# Side-chain substitutions in a nanobody directed at Csm2

The helical site on Csm2, a CRISPR system Cms protein from Bacillota, mixes aromatic and aliphatic side chains with charged ones. A binder has to cover the nonpolar surface without burying the neighbouring charges unpaired. The binder here is a 116-residue nanobody. All structures and effects described are computed, and none has been verified by measurement.

Target sequence: MDMKDAKKVVESLNTNKWGNIMLSTNQIRKFLAGVNGIHNRILAYQGAGKMEGDKLPQDIVDEIQYVKIKLIYQSGREKEVKSFMEKADIERIMDDIGDSKKKFIAFNRYIEAIVAYHKYKGGN

Starting nanobody: EVQLVESGGGLVQAGGSLRLFCAASGFTLSSGFTAWLRQAPGKRREWVALIMIDGSALYADSVKDRFTISRDNAKNTVSLQMNSLKPEDTAIYFCARDGGRGKFLWGQGTQVTVSS

Numbering runs sequentially along each chain and follows no antibody scheme.

At the start, binder F33 lies against target I69, K70 and Y73. In CDR2, L50 and M52 meet target Y73, while M52 and L58 cover G76. In CDR3, D98 pairs with target Y66 and K70, and F104 rests on Y66 and I69. Framework residues L37, R44, R45 and W47 complete the interface. Each mutant is made from, and compared with, the best design so far, called the working design.

## 1. A35I + L50Y

Against the target, A35I + L50Y makes for a worse predicted binder. In CDR1, A35 has no lasting target contact, whereas isoleucine reaches target I69. In CDR2, the tyrosine gives up the contact of L50 with target Y73 and also turns to I69. Two larger side chains may crowd one patch, though their effects are not separated. The starting sequence remains the working design.

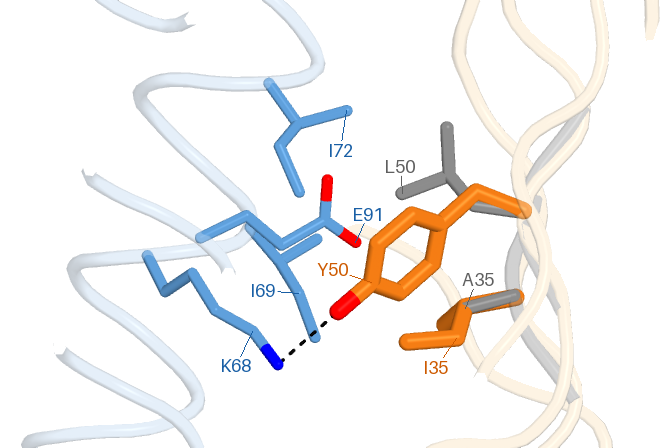
A35I + L50Y near target I69 and I72, with the old binder laid onto the new pose; old side chains are gray, new ones orange and target residues blue. Here and below, any dashes link polar atoms that lie close in one sampled model; only those that persist from model to model count as bonds in the text.

## 2. G102R

Taken on its own, G102R appears to favor binding in the model. The CDR3 glycine only grazes target E63 and Y66. Arginine lies against both and forms a salt bridge with E63. Its long chain and positive tip probably suit this pairing of an aromatic ring with an acid. G102R enters the working design.

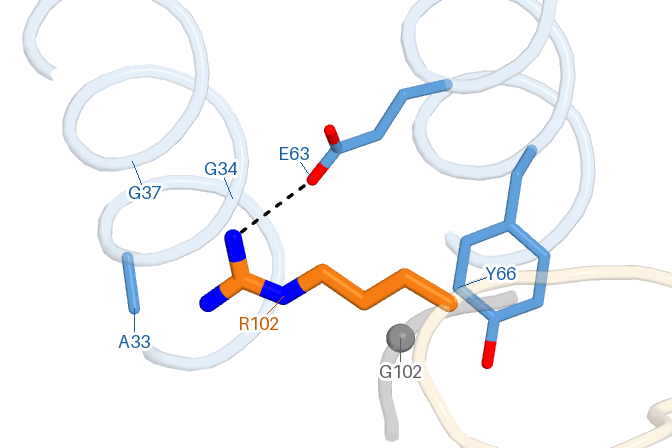
G102R beside target E63 and Y66.

## 3. K103M

The modelled interface after K103M is plausibly as stable as before. Lysine and methionine at this CDR3 position both make only marginal contact with target Y66, so the charge probably contributes little. K103 is retained.

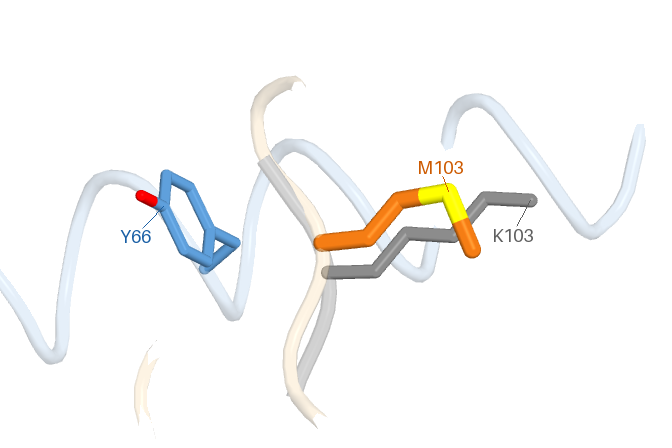
K103M beside target Y66.

## 4. L58P + R102Q + F104L

Following L58P + R102Q + F104L, the binder is predicted to bind much less tightly. Proline in CDR2 keeps the contact of L58 with target I72 but loses G76. Neutral Q102 retains target Y66 without the E63 salt bridge, and L104 meets Y66 and I69 as phenylalanine does.

Elsewhere, binder F33 leaves target Y73, M52 leaves G76, and R45 loses its backbone hydrogen bond to Q65. Such scattered losses suggest a shift of the whole binder, which cannot be traced to one substitution. None is kept.

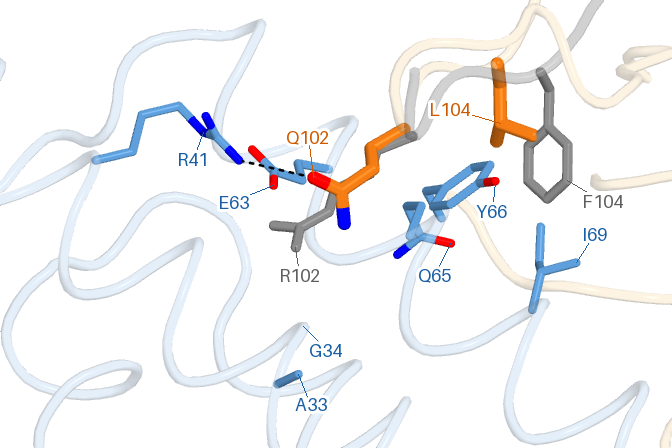
R102Q and F104L near target E63, Y66 and I69.

## 5. M52I + F104L

With M52I + F104L in place, the target is predicted to be engaged worse than by the working design. Isoleucine, shorter than methionine and branched near the backbone, holds target Y73 but misses G76. L104 keeps target Y66 and I69, while binder L37 loses I69. Thinner nonpolar coverage may explain the decline, with neither substitution isolated. The working design stands.

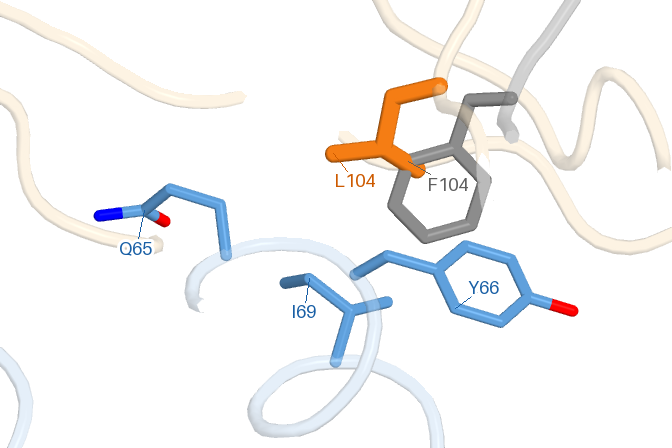
F104L among target Q65, Y66 and I69.

## 6. M52T + R102P

Against the target, M52T + R102P makes for a far worse binder in the prediction. The small, polar threonine retains target Y73 but not G76. Proline only brushes target E63 and Y66, cannot form the salt bridge and may constrain CDR3. Binder R45 also loses its backbone hydrogen bond to target Q65. Either substitution could contribute, and both are discarded.

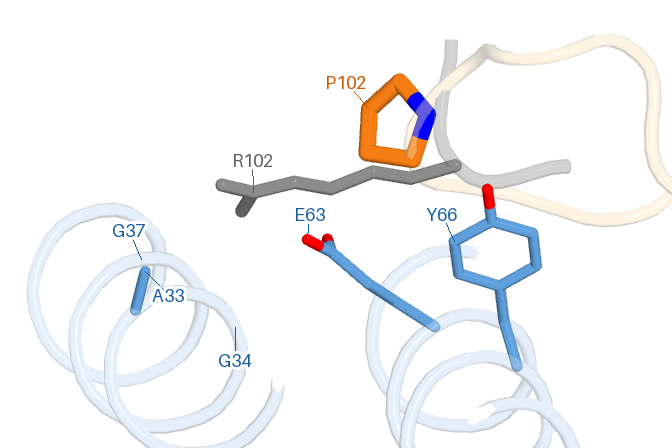
R102P near target E63 and Y66.

## 7. M52L

Taken on its own, M52L appears to disfavor predicted binding. Leucine keeps target Y73 and loses G76, and a new contact between binder L50 and target I72 evidently does not compensate. Glycine leaves the helix backbone exposed, and in this background the longer methionine seems better able to cover it. M52 stays.

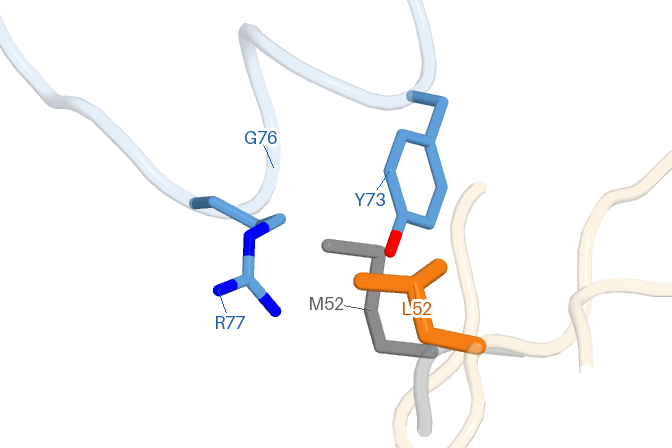
M52L beside target Y73, G76 and R77.

## 8. I53E + R102G + F104L

The computed interface after I53E + R102G + F104L is plausibly more stable. In CDR2, I53 hardly reaches target Y73. Glutamate lies against that tyrosine, hydrogen-bonds to it and forms a salt bridge with target R77, a natural match for a carboxylate. The return to G102 gives up the salt bridge with target E63. L104 preserves the Y66 and I69 contacts, while binder L37 loses I69.

The new polar contacts offer a possible explanation, but the gain can be assigned only to the combination. All three substitutions enter the working design.

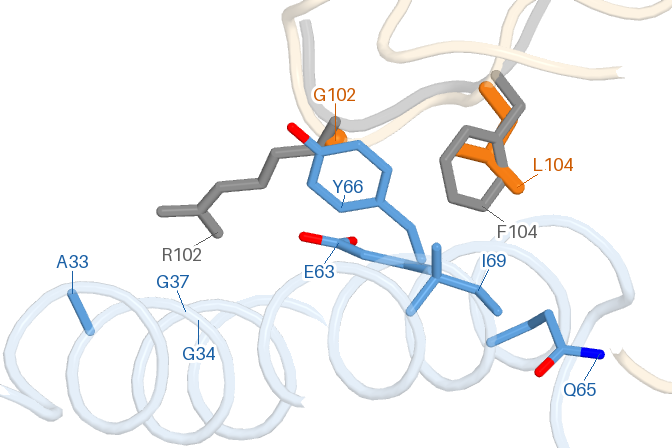
R102G and F104L near target E63, Y66 and I69.

## 9. L50R + M52A

Following L50R + M52A, the binder is expected to bind far less tightly. The model cannot place it reliably on the target, so the new contacts are unknown. In the working design, both CDR2 residues rest on target Y73, and M52 also covers G76. Adding a charge to this patch while removing most of a nonpolar side chain probably spoils the fit. Neither substitution is kept.

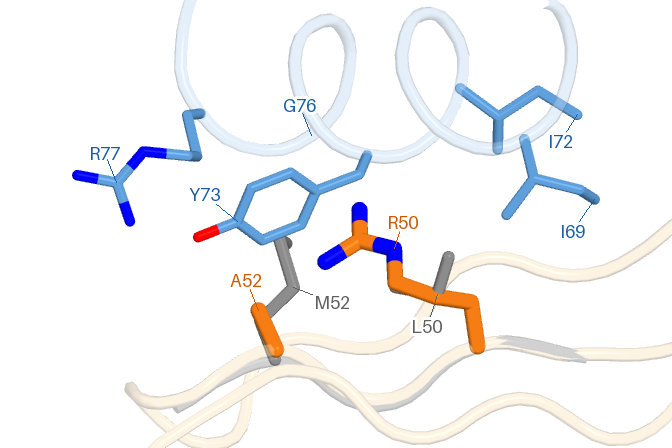
L50R + M52A laid onto the earlier design's pose, near target I72, Y73 and G76.

## 10. S31D + M52L

With S31D + M52L in place, the model has the target engaged better than by the working design. Neither serine nor aspartate at CDR1 position 31 makes a persistent target contact. L52 now keeps target Y73 and G76 and adds R77, while binder L37 loses a contact with target Q65.

Leucine misses G76 in mutant 7, so its fit seems to depend on its surroundings, which now include E53 and D31. The contacts reveal no role for D31, and neither substitution can be credited alone. Both are carried forward.

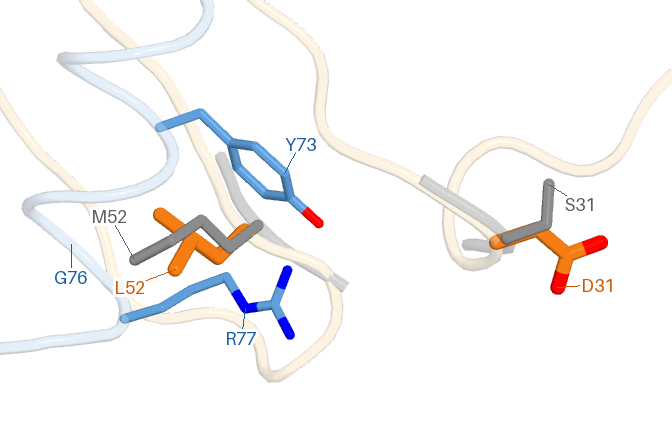
S31D + M52L, with target Y73, G76 and R77 drawn.

## 11. L50D + L52F + L104R

Against the target, L50D + L52F + L104R makes for a much poorer predicted binder. No dependable binding geometry emerges. The replaced leucines cover target Y73 (L50), Y73, G76 and R77 (L52), and Y66 and I69 (L104). Charges at 50 and 104 may be costly to bury, and phenylalanine may be too bulky at 52, but these possibilities are not separated. The leucines remain.

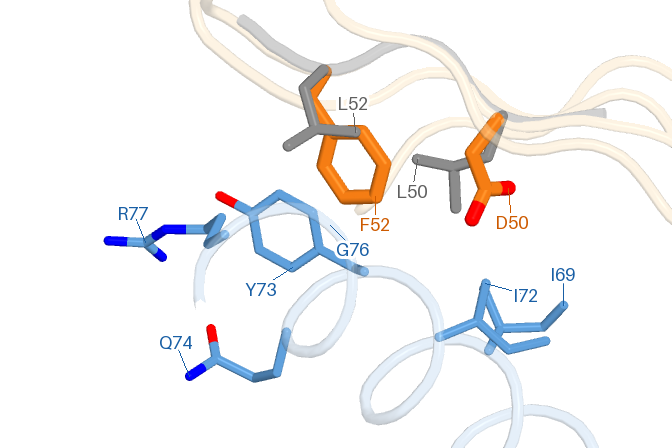
L50D and L52F laid onto the earlier design's pose, near target Y73, G76 and R77.

## 12. F33Y + L58Q + K103D

Taken together, F33Y + L58Q + K103D appears to disfavor binding strongly in the model. The mutant's position on the target is uncertain. F33Y adds a hydroxyl to the ring that meets target I69, K70 and Y73. L58Q puts an amide where leucine covers target I72 and G76, and K103D reverses a charge at the edge of target Y66. Added polarity at nonpolar contacts is one possible cause. The working design is unchanged.

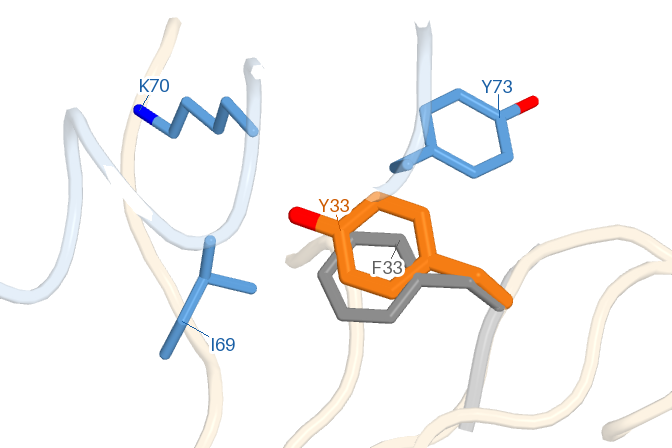
F33Y beside target I69, K70 and Y73.

## 13. G102W

The predicted interface after G102W is plausibly about as stable as before. Where glycine skims target E63 and Y66, tryptophan contacts both, along with K30, A33, G34 and V67. The wider contact brings no clear benefit, and the contacts alone do not explain why. G102 is retained.

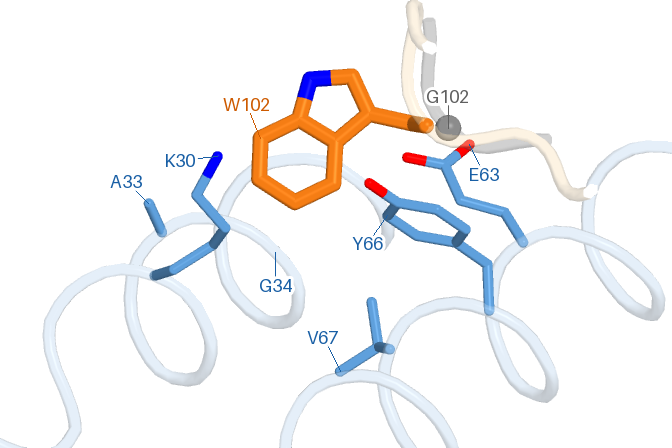
G102W among target K30, A33, G34, E63, Y66 and V67.

## 14. K103R

Following K103R, the binder is expected to bind about as tightly as the working design. Arginine keeps the positive charge and, like lysine, scarcely meets target Y66. As with methionine in mutant 3, the position seems too peripheral for the exchange to matter. K103 stays.

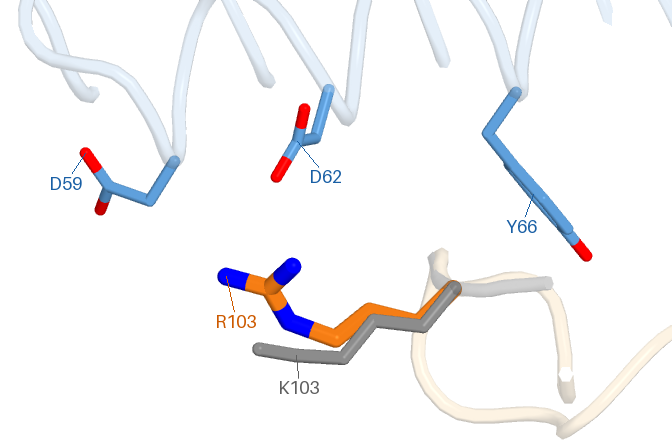
K103R near target D59, D62 and Y66.

## 15. G102L

With G102L in place, the target is modelled as engaged about as well as by the working design. Leucine turns the slight contact of glycine with target E63 and Y66 into a full one, but offers no partner for the acid. With tryptophan also neutral, the earlier gain from arginine may reflect charge more than size, although the backgrounds differ. G102L is not adopted.

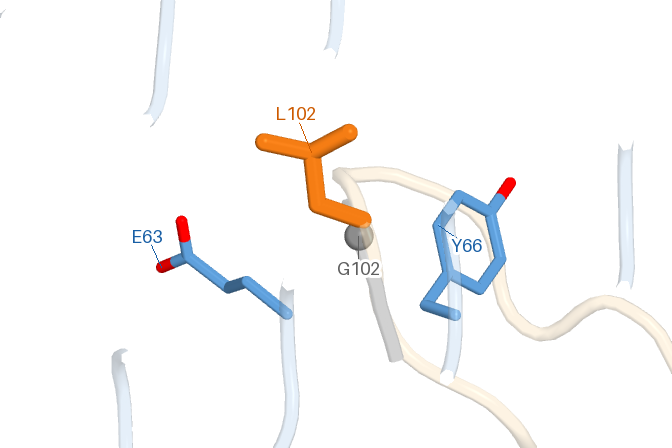
G102L beside target E63 and Y66.

## 16. L58Y + D98S + G102Y

Against the target, L58Y + D98S + G102Y makes for a far weaker predicted binder. The model finds no trustworthy arrangement of the complex. D98 hydrogen-bonds to target Y66 and forms a salt bridge with K70, which serine cannot reproduce. Tyrosine adds bulk both over target I72 and G76 (position 58) and beside E63 and Y66 (position 102). Since position 102 tolerates tryptophan, the other two substitutions are likelier causes, though neither is isolated. None is kept.

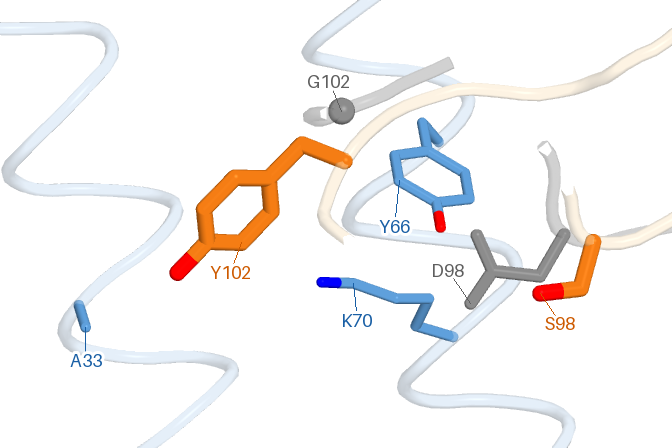
D98S and G102Y near target A33, Y66 and K70.

## 17. L52I + L58I

Taken as a pair, L52I + L58I appears to be binding-neutral in the prediction. I52 retains target Y73, G76 and R77, and I58 retains I72 and G76. Binder E53 regains its salt bridge with target R77, without a clear overall benefit. Unlike in mutant 5, isoleucine at 52 reaches G76, again suggesting that context matters more than branching. The working design keeps both leucines.

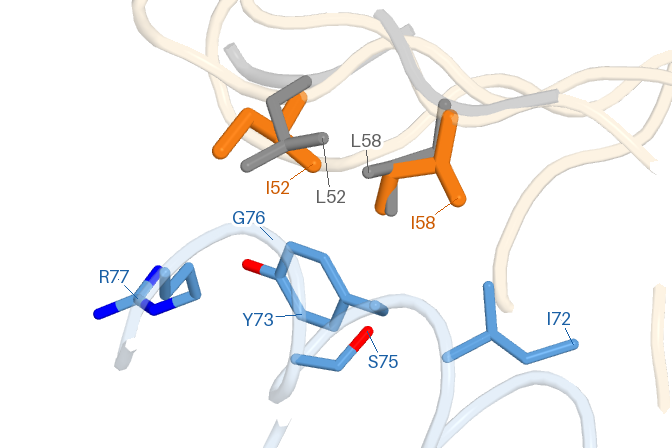
L52I + L58I beside target I72, Y73, G76 and R77.

## Resulting design and site preferences

The best design overall is mutant 10, which differs from the start by S31D + M52L + I53E + F104L. It is predicted to bind far better than the starting nanobody, and its interface is modelled with confidence.

Final sequence: EVQLVESGGGLVQAGGSLRLFCAASGFTLSDGFTAWLRQAPGKRREWVALILEDGSALYADSVKDRFTISRDNAKNTVSLQMNSLKPEDTAIYFCARDGGRGKLLWGQGTQVTVSS

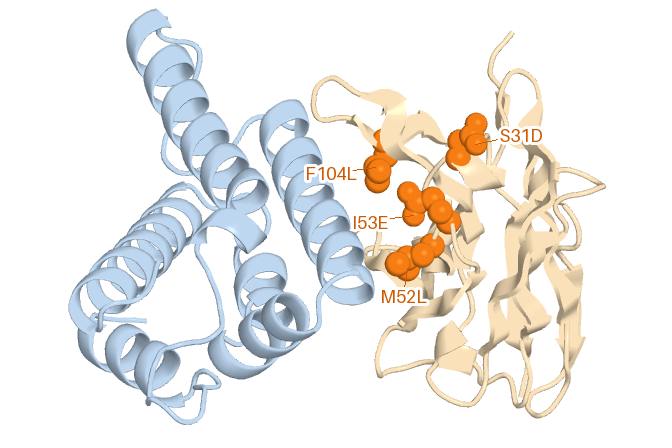
The whole final complex, with the target pale blue, the binder pale orange and side chains that differ from the start as orange spheres.

The predictions favor nonpolar coverage of target Y66, I69, I72, Y73 and G76. Binder F33 and W47 supply aromatic surface, and leucines at 50, 52, 58 and 104 fill in around them. Isoleucine also serves at 52 and 58 in the final background. At 52, the favored side chain is one that reaches G76 as well as Y73, which depends on the rest of the binder.

Polar partners border this patch. The favored design has acids at binder 98, for target Y66 and K70, and at 53, for Y73 and intermittently R77. Binder R45 makes a backbone hydrogen bond to target Q65, and W47 hydrogen-bonds to E91. Arginine at 102 helps in the starting background but is dispensable, and nonpolar bulk there or methionine or arginine at 103 gains nothing.

The predictions disfavor combinations that put a charge at 50 or 104, a small side chain at 52, proline or a polar residue at 58, an aromatic ring at 50, 52 or 58, or serine at 98. These cautions come from multiple substitutions, so the cost of each alone remains uncertain.